Engineer: The target is a Nudix hydrolase domain-containing protein, and the site mixes greasy, aromatic and charged side chains. How does a minibinder cover the greasy parts without stranding polar groups away from water?

The target sequence: MRWQVFGRRRVYGSEWVELWLDDVEIPGVGRVEHHVLRMPRACATAVVTDERGRFLLLYRHRFITGRWGWELPAGWVEAGEEPAAAIAREVEEETGWRPGRVEPLTEYFALTGISDARFHAFHVTGCTYVGEPRDAAEATRVEWLPEAEVVELLTGGQVSDGATQAALSYYLGPHRLAGG

The starting binder: MTFEELLEKAQNGELKSYQDADRAMAEVFDEAERTGDWSFMPNSKDPHAVIGFLAALAAVRAASGFGRRLRR

The predicted pose of the binder on its target:
């Protein structure tokens, strides 16, 4: 059965993340105020492929984990912006490749136990190189990788970003099995 | 308590239940509200950094009590 929510209040907010207290009845626990992380914006990510079946990935360092890793392009969907437009913009900005075609792949909530963080994943094709990435502040290596290498990165623990794992795994498995 | 102390408690197995984990997380957030010190919250235009923070909190909840109750 549904947990009933009687009200909510925000205790912290930034452009990127909000913390709320929801007044909730939890079966077997009772009435509590439950912390919830709400995102002001949805996120978009892209599985970007070329005609040879290669994948466009970013190699970057994450200070939080202290590790280098491979990630898909991703960015926030701005107010009034369509998710497909957001990811087209972000792919070009982060990689220097301009999308030709952007098609819906899947949508999911990343961490439903604590947050409403939502991803729109797209399959992007027909990319044309238009120059160096414009977002140089987060220095990255941009590479087209053959599928076999991408699979080895996934199984070898070199894709630690969960949104990247989710979109790549969906594309390589369910998406293909369903005929595309 | 601090956010770092929360993570340490989770790693050390000191959070024995879902409710203990929620209480500890609430203590971190309530302290931040009282002091105005939100320096542990992510502040990034990069969604991966913000999602990484959310994943850390989810891991704190998952570490509480699961699988630790069975003994021979």
């Amino acid at each position: 059965m549904r947990w009933q929510v009687f009200g909510r209040r925000r205790v912290y907010g930034s452009e990127w993340v909000e913390l709320w207290l929801d007044d909730v009845e939890i079966p077997g626990v009772g009435r509590v105020e439950h912390h919830v992380l709400r995102m002001p914006r949805a996120c978009a990510t892209a599985v970007v492929t070329d005609e040879r079946g290669r994948f466009l990935l970013l190699y970057r360092h994450r200070f939080i984990t202290g590790r280098w890793g491979w990630e898909l392009p991703a960015g926030w969907v701005e107010a009034g912006e369509e998710p497909a437009a957001a990811i087209a913009r972000e792919v070009e900005e982060e990689t220097g490749w301009r999308p030709g075609r952007v098609e819906p792949l899947t949508e999911y909530f990343a961490l439903t136990g604590i947050s409403d963080a939502r991803f729109h994943a797209f399959h992007v094709t027909g990319c044309t190189y238009v120059g160096e990435p414009r977002d140089a502040a987060e220095a990255t290596r941009v590479e087209w990788l053959p599928e076999a290498e991408v699979v080895e990165l996934l199984t070898g623990g070199q894709v630690s970003d969960g949104a990247t794992q989710a979109a790549l795994s969906y594309y390589l498995g369910p998406h293909r099995l369903a005929g595309g | 308590m601090t956010f770092e102390e929360l993570l340490e408690k989770a790693q050390n197995g000191e959070l024995k239940s879902y409710q203990d984990a929620d209480r500890a997380m609430a203590e971190v957030f309530d302290e931040a509200e009282r002091t105005g010190d939100w320096s542990f919250m992510p502040n990034s235009k990069d969604p991966h950094a913000v999602i990484g923070f959310l994943a850390a909190l989810a891991a704190v909840r998952a570490a509480s009590g699961f699988g630790r109750r069975l003994r021979r």

Analyst: That takes a match in both shape and chemistry. These structures and outcomes are computed predictions, and real binding may differ. The starting binder has no reliable pose on the target. Each design is compared with the parent, the best one so far.

Engineer: I'm deciding whether to order p.Phe29Tyr. Does it bind better or worse than the parent?

Analyst: Worse; predicted binding drops. The swap adds a hydroxyl to a ring in the binder's second helix, but neither version docks convincingly, so contacts offer no explanation.

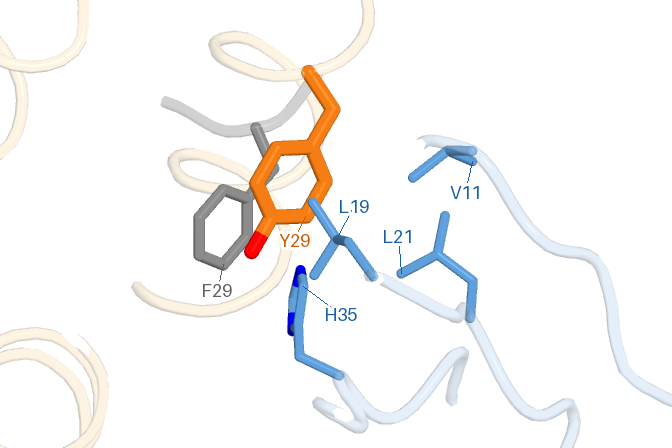
The p.Phe29Tyr swap near target Val11, Leu19, Leu21 and His35, with the old side chain gray, the new one orange and target residues blue. These views use one predicted model apiece and draw its polar contacts as dashes; a bond that most other predictions lack is treated as absent in the text.

Engineer: Is p.His48Leu worth pursuing for binding?

Analyst: Not by itself; predicted binding is about the same. A pose does emerge, with this third-helix leucine against target Glu71, Ala74, Phe119 and Asp161, but the parent stays.

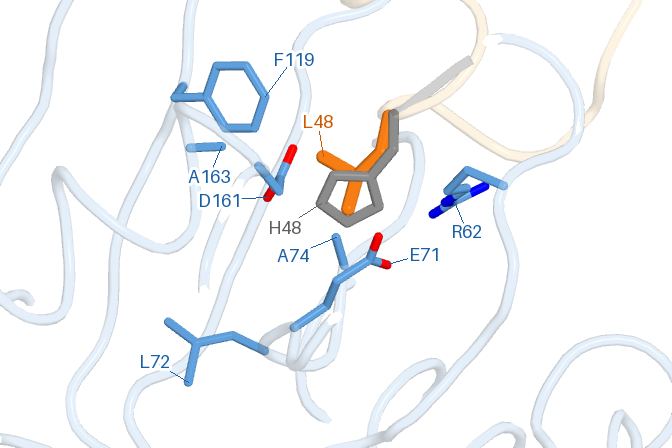
The p.His48Leu swap with target Arg62, Glu71, Ala74, Phe119 and Asp161.

Engineer: Will the target be bound less tightly after p.Glu33Arg?

Analyst: Yes, less tightly, the model predicts. This reverses a charge on the binder's second helix, and with no settled pose before or after, the cause is unclear.

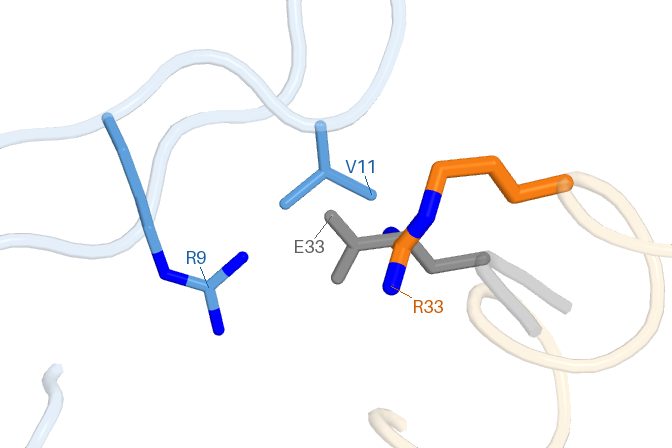
The p.Glu33Arg swap with target Arg9 and Val11.

Engineer: What does p.Arg61Met do to binding strength?

Analyst: Predicted strength decreases. The third helix loses a charged hydrogen-bond donor, though neither version is placed firmly enough to identify a partner.

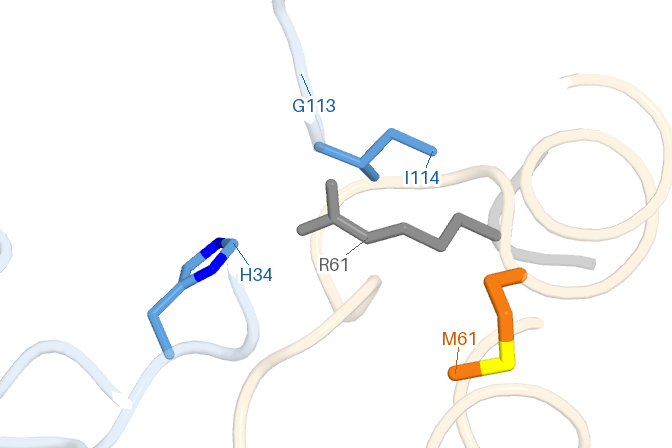
The p.Arg61Met swap with target His34, Gly113 and Ile114.

Engineer: Does p.Ala26Val bind more tightly than the parent?

Analyst: No; computed binding is weaker. Valine is bulkier and suits a helix less well than alanine, which might matter in the second helix, but docking remains uncertain.

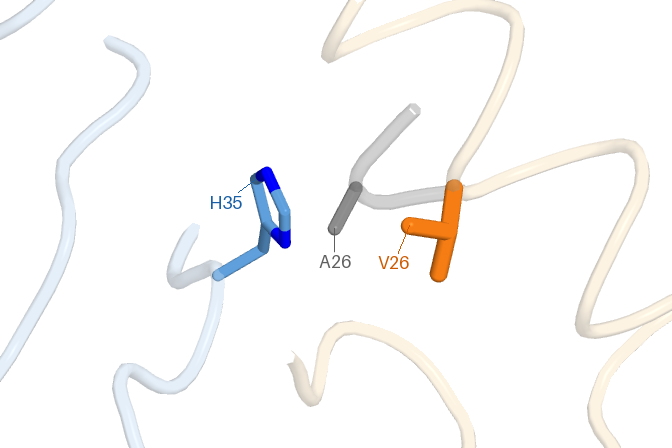
The p.Ala26Val swap with target His35.

Engineer: If I order p.Trp38Met, should I expect better or worse binding?

Analyst: Expect worse. A broad ring in the loop between the second and third helices becomes a flexible chain. Neither pose is trustworthy enough to show what is lost.

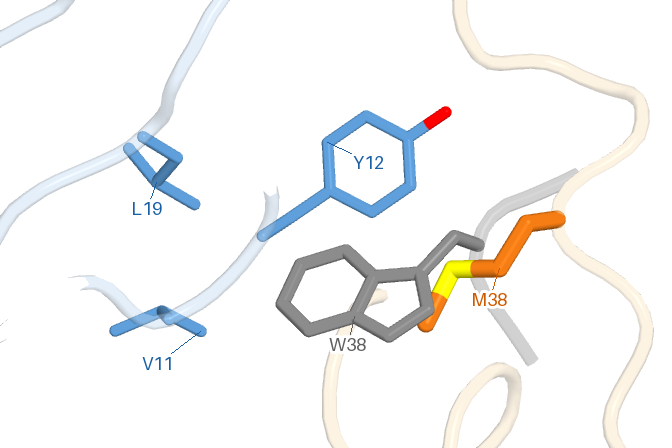
The p.Trp38Met swap with target Val11, Tyr12 and Leu19.

Engineer: Is p.Ser44Gly worth pursuing?

Analyst: No, it is predicted to bind worse. Glycine may loosen that same loop, although without a dependable pose this is a guess.

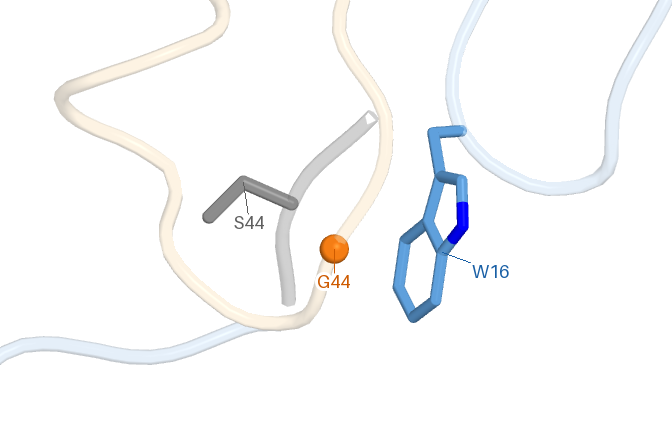
The p.Ser44Gly swap with target Trp16.

Engineer: Will the hold be weaker after p.Ser44Met + p.Lys45Met + p.Leu54Gln?

Analyst: Yes, weaker in the prediction. Two loop positions turn greasy and a third-helix position turns polar. The pose remains unresolved and no single swap can be blamed, so the starting binder is still the parent.

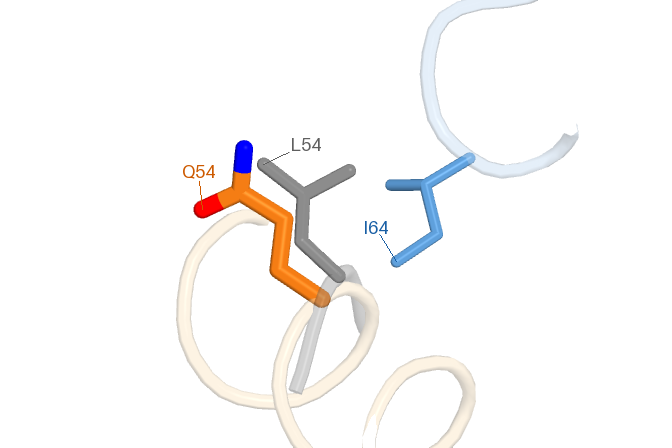
The p.Leu54Gln swap with target Ile64, with the old binder laid onto the new pose.

Engineer: What is the impact of p.Asp22Asn + p.Ala26Ser + p.His48Leu?

Analyst: Predicted binding strength increases, and this becomes the parent. The binder now has a defined pose. On its second helix, Asn22 hydrogen-bonds to target His35, which Ser26 just grazes. Leu48 rests against target Arg62, Ala74, Phe119 and Asp161. Leucine alone made little difference, so the gain seems to need one or both of the other swaps, perhaps in concert with it.

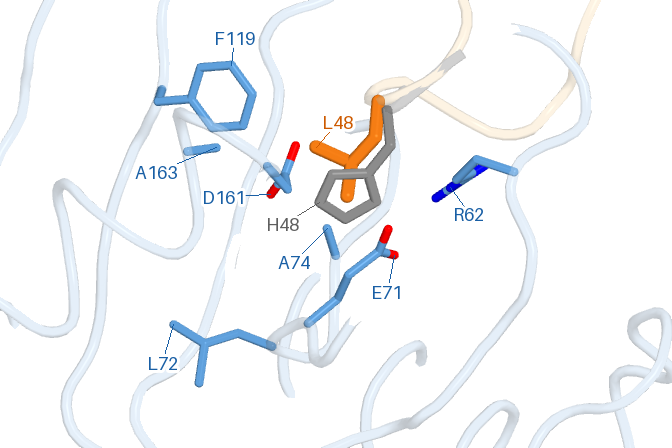
The p.His48Leu swap with target Arg62, Glu71, Ala74, Phe119 and Asp161.

Engineer: Does p.Arg61Gln bind more tightly than this parent?

Analyst: No, modelled binding is essentially unchanged, and the arginine stays. Binder Arg61 hydrogen-bonds to target His34 and the backbone of His35 and Gly113, and lies against His34 and Ile114. Glutamine keeps only the Ile114 contact. The contacts don't explain why losing so much costs so little.

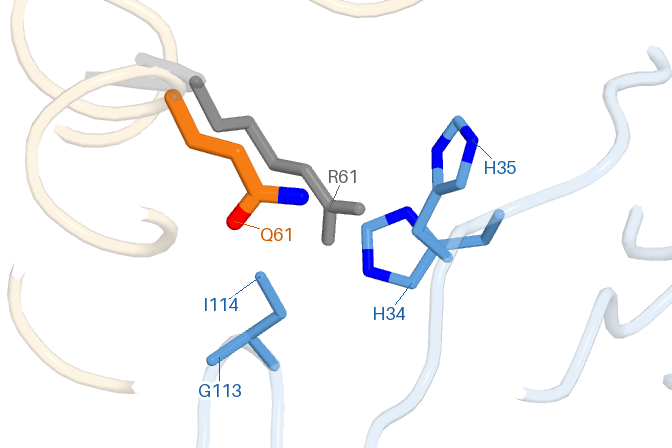
The p.Arg61Gln swap with target His34, His35, Gly113 and Ile114.

Engineer: I'm weighing an order for p.Ala49Asp. Better or worse?

Analyst: Far better; predicted binding improves greatly, making this the parent. On the binder's third helix, Ala49 only brushes target Arg62 and Ile64, whereas Asp49 forms a salt bridge with Arg62. Pairing those opposite charges probably drives the gain, even though binder Leu48 loses contact with target Ala74.

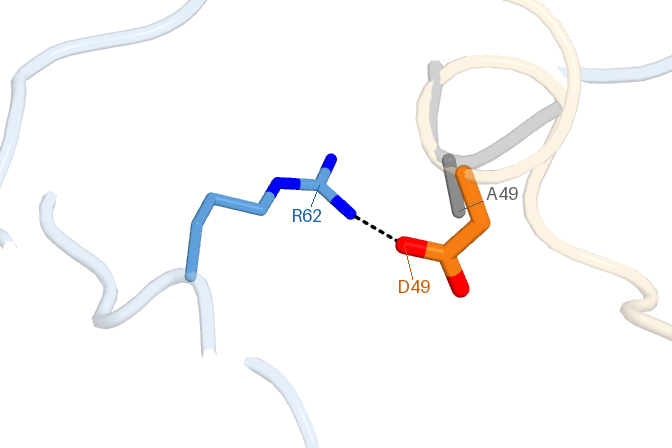
The p.Ala49Asp swap with target Arg62.

Engineer: Is p.Arg61Met worth pursuing on this parent?

Analyst: No, the model has it binding worse, so it is dropped. Arginine's hydrogen bonds and packing around target His34 and Ile114 vanish, and methionine makes no lasting contact. Binder Ala58 also leaves Ile114, although Asn22 gains a hydrogen bond to the backbone of target Glu33. Glutamine at least stayed on Ile114, so losing hold of this patch altogether may be what hurts.

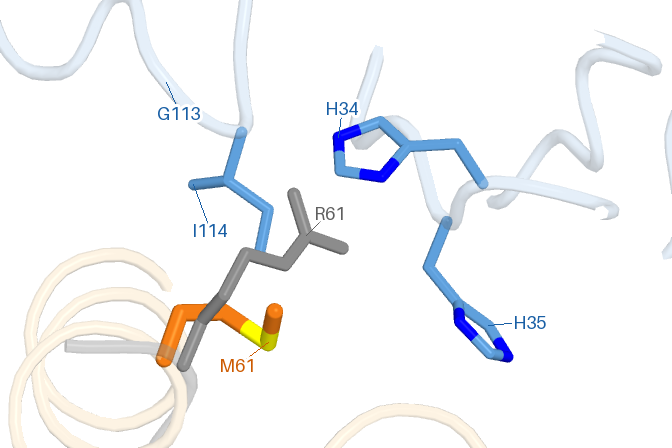
The p.Arg61Met swap with target His34, His35, Gly113 and Ile114.

Engineer: Will the target be bound less tightly after p.Leu54Ala?

Analyst: No, more tightly by prediction, and this is the new parent. Binder Leu54 presses against target Leu37, Met39 and Leu111, while alanine only skims those and Ile114. Its neighbours gain, however: binder Val50 meets target Val17, Phe53 meets Leu37, and Ala55 meets Leu111. The smaller side chain plausibly lets the third helix settle closer to this hydrophobic surface.

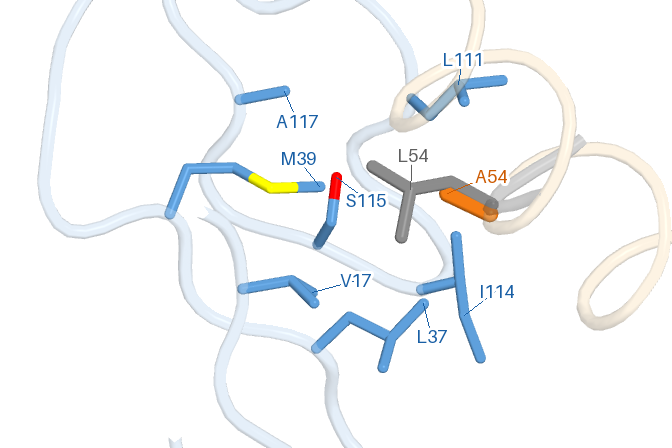
The p.Leu54Ala swap with target Val17, Leu37, Met39, Leu111 and Ile114.

Engineer: How does p.Phe66Val affect binding strength?

Analyst: Predicted strength is about the same, so the parent stands. In the loop after the binder's third helix, Phe66 lies against target Trp3, Ile26 and His34, while valine finds no stable contact. That packing apparently contributes little.

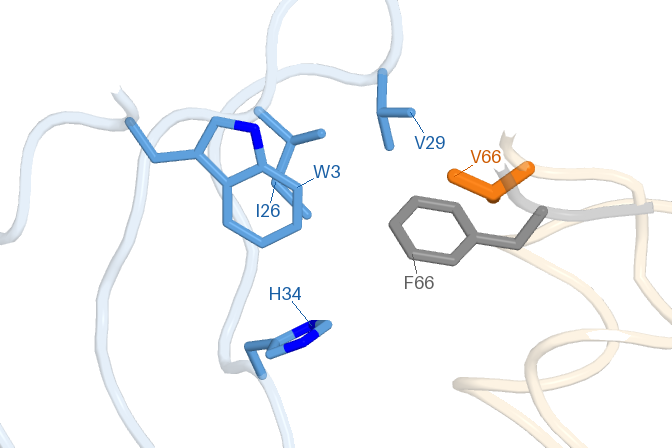
The p.Phe66Val swap with target Trp3, Ile26, Val29 and His34.

Engineer: Does p.Arg61Tyr bind more tightly than the parent?

Analyst: Yes, it is predicted to bind more tightly, and the swap is kept. Like the parent's arginine, tyrosine packs against target His34 and hydrogen-bonds to it and to the His35 backbone. It gives up the Gly113 bond but adds another to His35, plus packing against Ile114. Elsewhere, binder Asn22 bonds to the target's Glu33 backbone, and binder Pro47 and Leu48 reach target Ala74. A rigid ring with a polar tip probably serves both the histidines and the isoleucine, where glutamine reached only the isoleucine and methionine neither.

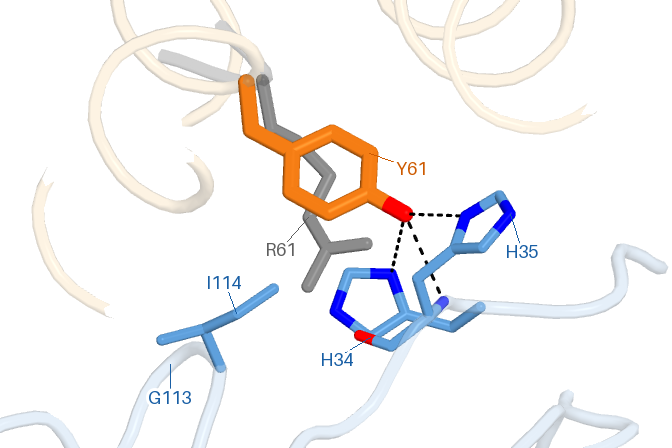
The p.Arg61Tyr swap with target His34, His35, Gly113 and Ile114.

Engineer: Which design comes out best overall?

Analyst: The one with p.Asp22Asn + p.Ala26Ser + p.His48Leu + p.Ala49Asp + p.Leu54Ala + p.Arg61Tyr. It is predicted to bind far better than the start, with a confidently modelled interface.

Its sequence: MTFEELLEKAQNGELKSYQDANRAMSEVFDEAERTGDWSFMPNSKDPLDVIGFAAALAAVYAASGFGRRLRR

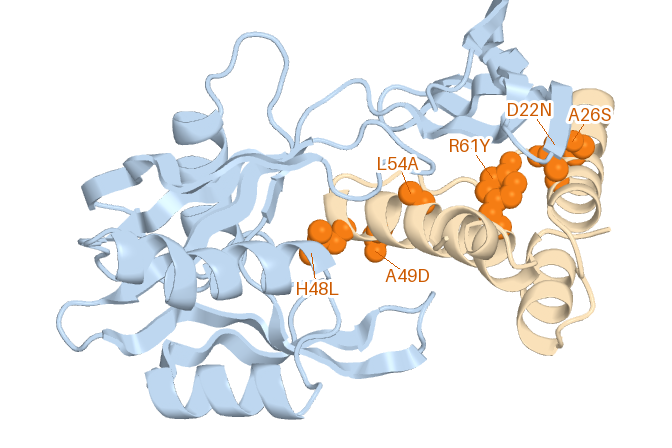
The whole final complex, with the target pale blue, the binder pale orange and side chains that differ from the start as orange spheres.

Engineer: So what does this target want from a binder?

Analyst: The predictions favor an acid at binder position 49, facing target Arg62, which gives the largest modelled gain. Binder Asp46 also pairs with target Arg60 and Arg62, though it sits near the like-charged Glu138. Along the third helix, they favor hydrophobic side chains at 48, 50, 53 and 57 against target Phe119, Val17, Leu37 and Ile114, with a small one at 54 and tyrosine at 61.

On the second helix, polar Asn22 and Ser26 hydrogen-bond to target His35 in the final model, although neither swap appears alone. Binder Tyr18 covers target Ile26, Val29, Val32 and His34, while Phe29 and the loop's Trp38 share target Leu19.

The predictions argue against methionine at binder position 61 and leucine's bulk at 54, and are indifferent to the ring at 66. They also disfavor Val26, Tyr29, Arg33, Met38 and Gly44 in the binder, but those warnings come from designs with no reliable pose and deserve less weight.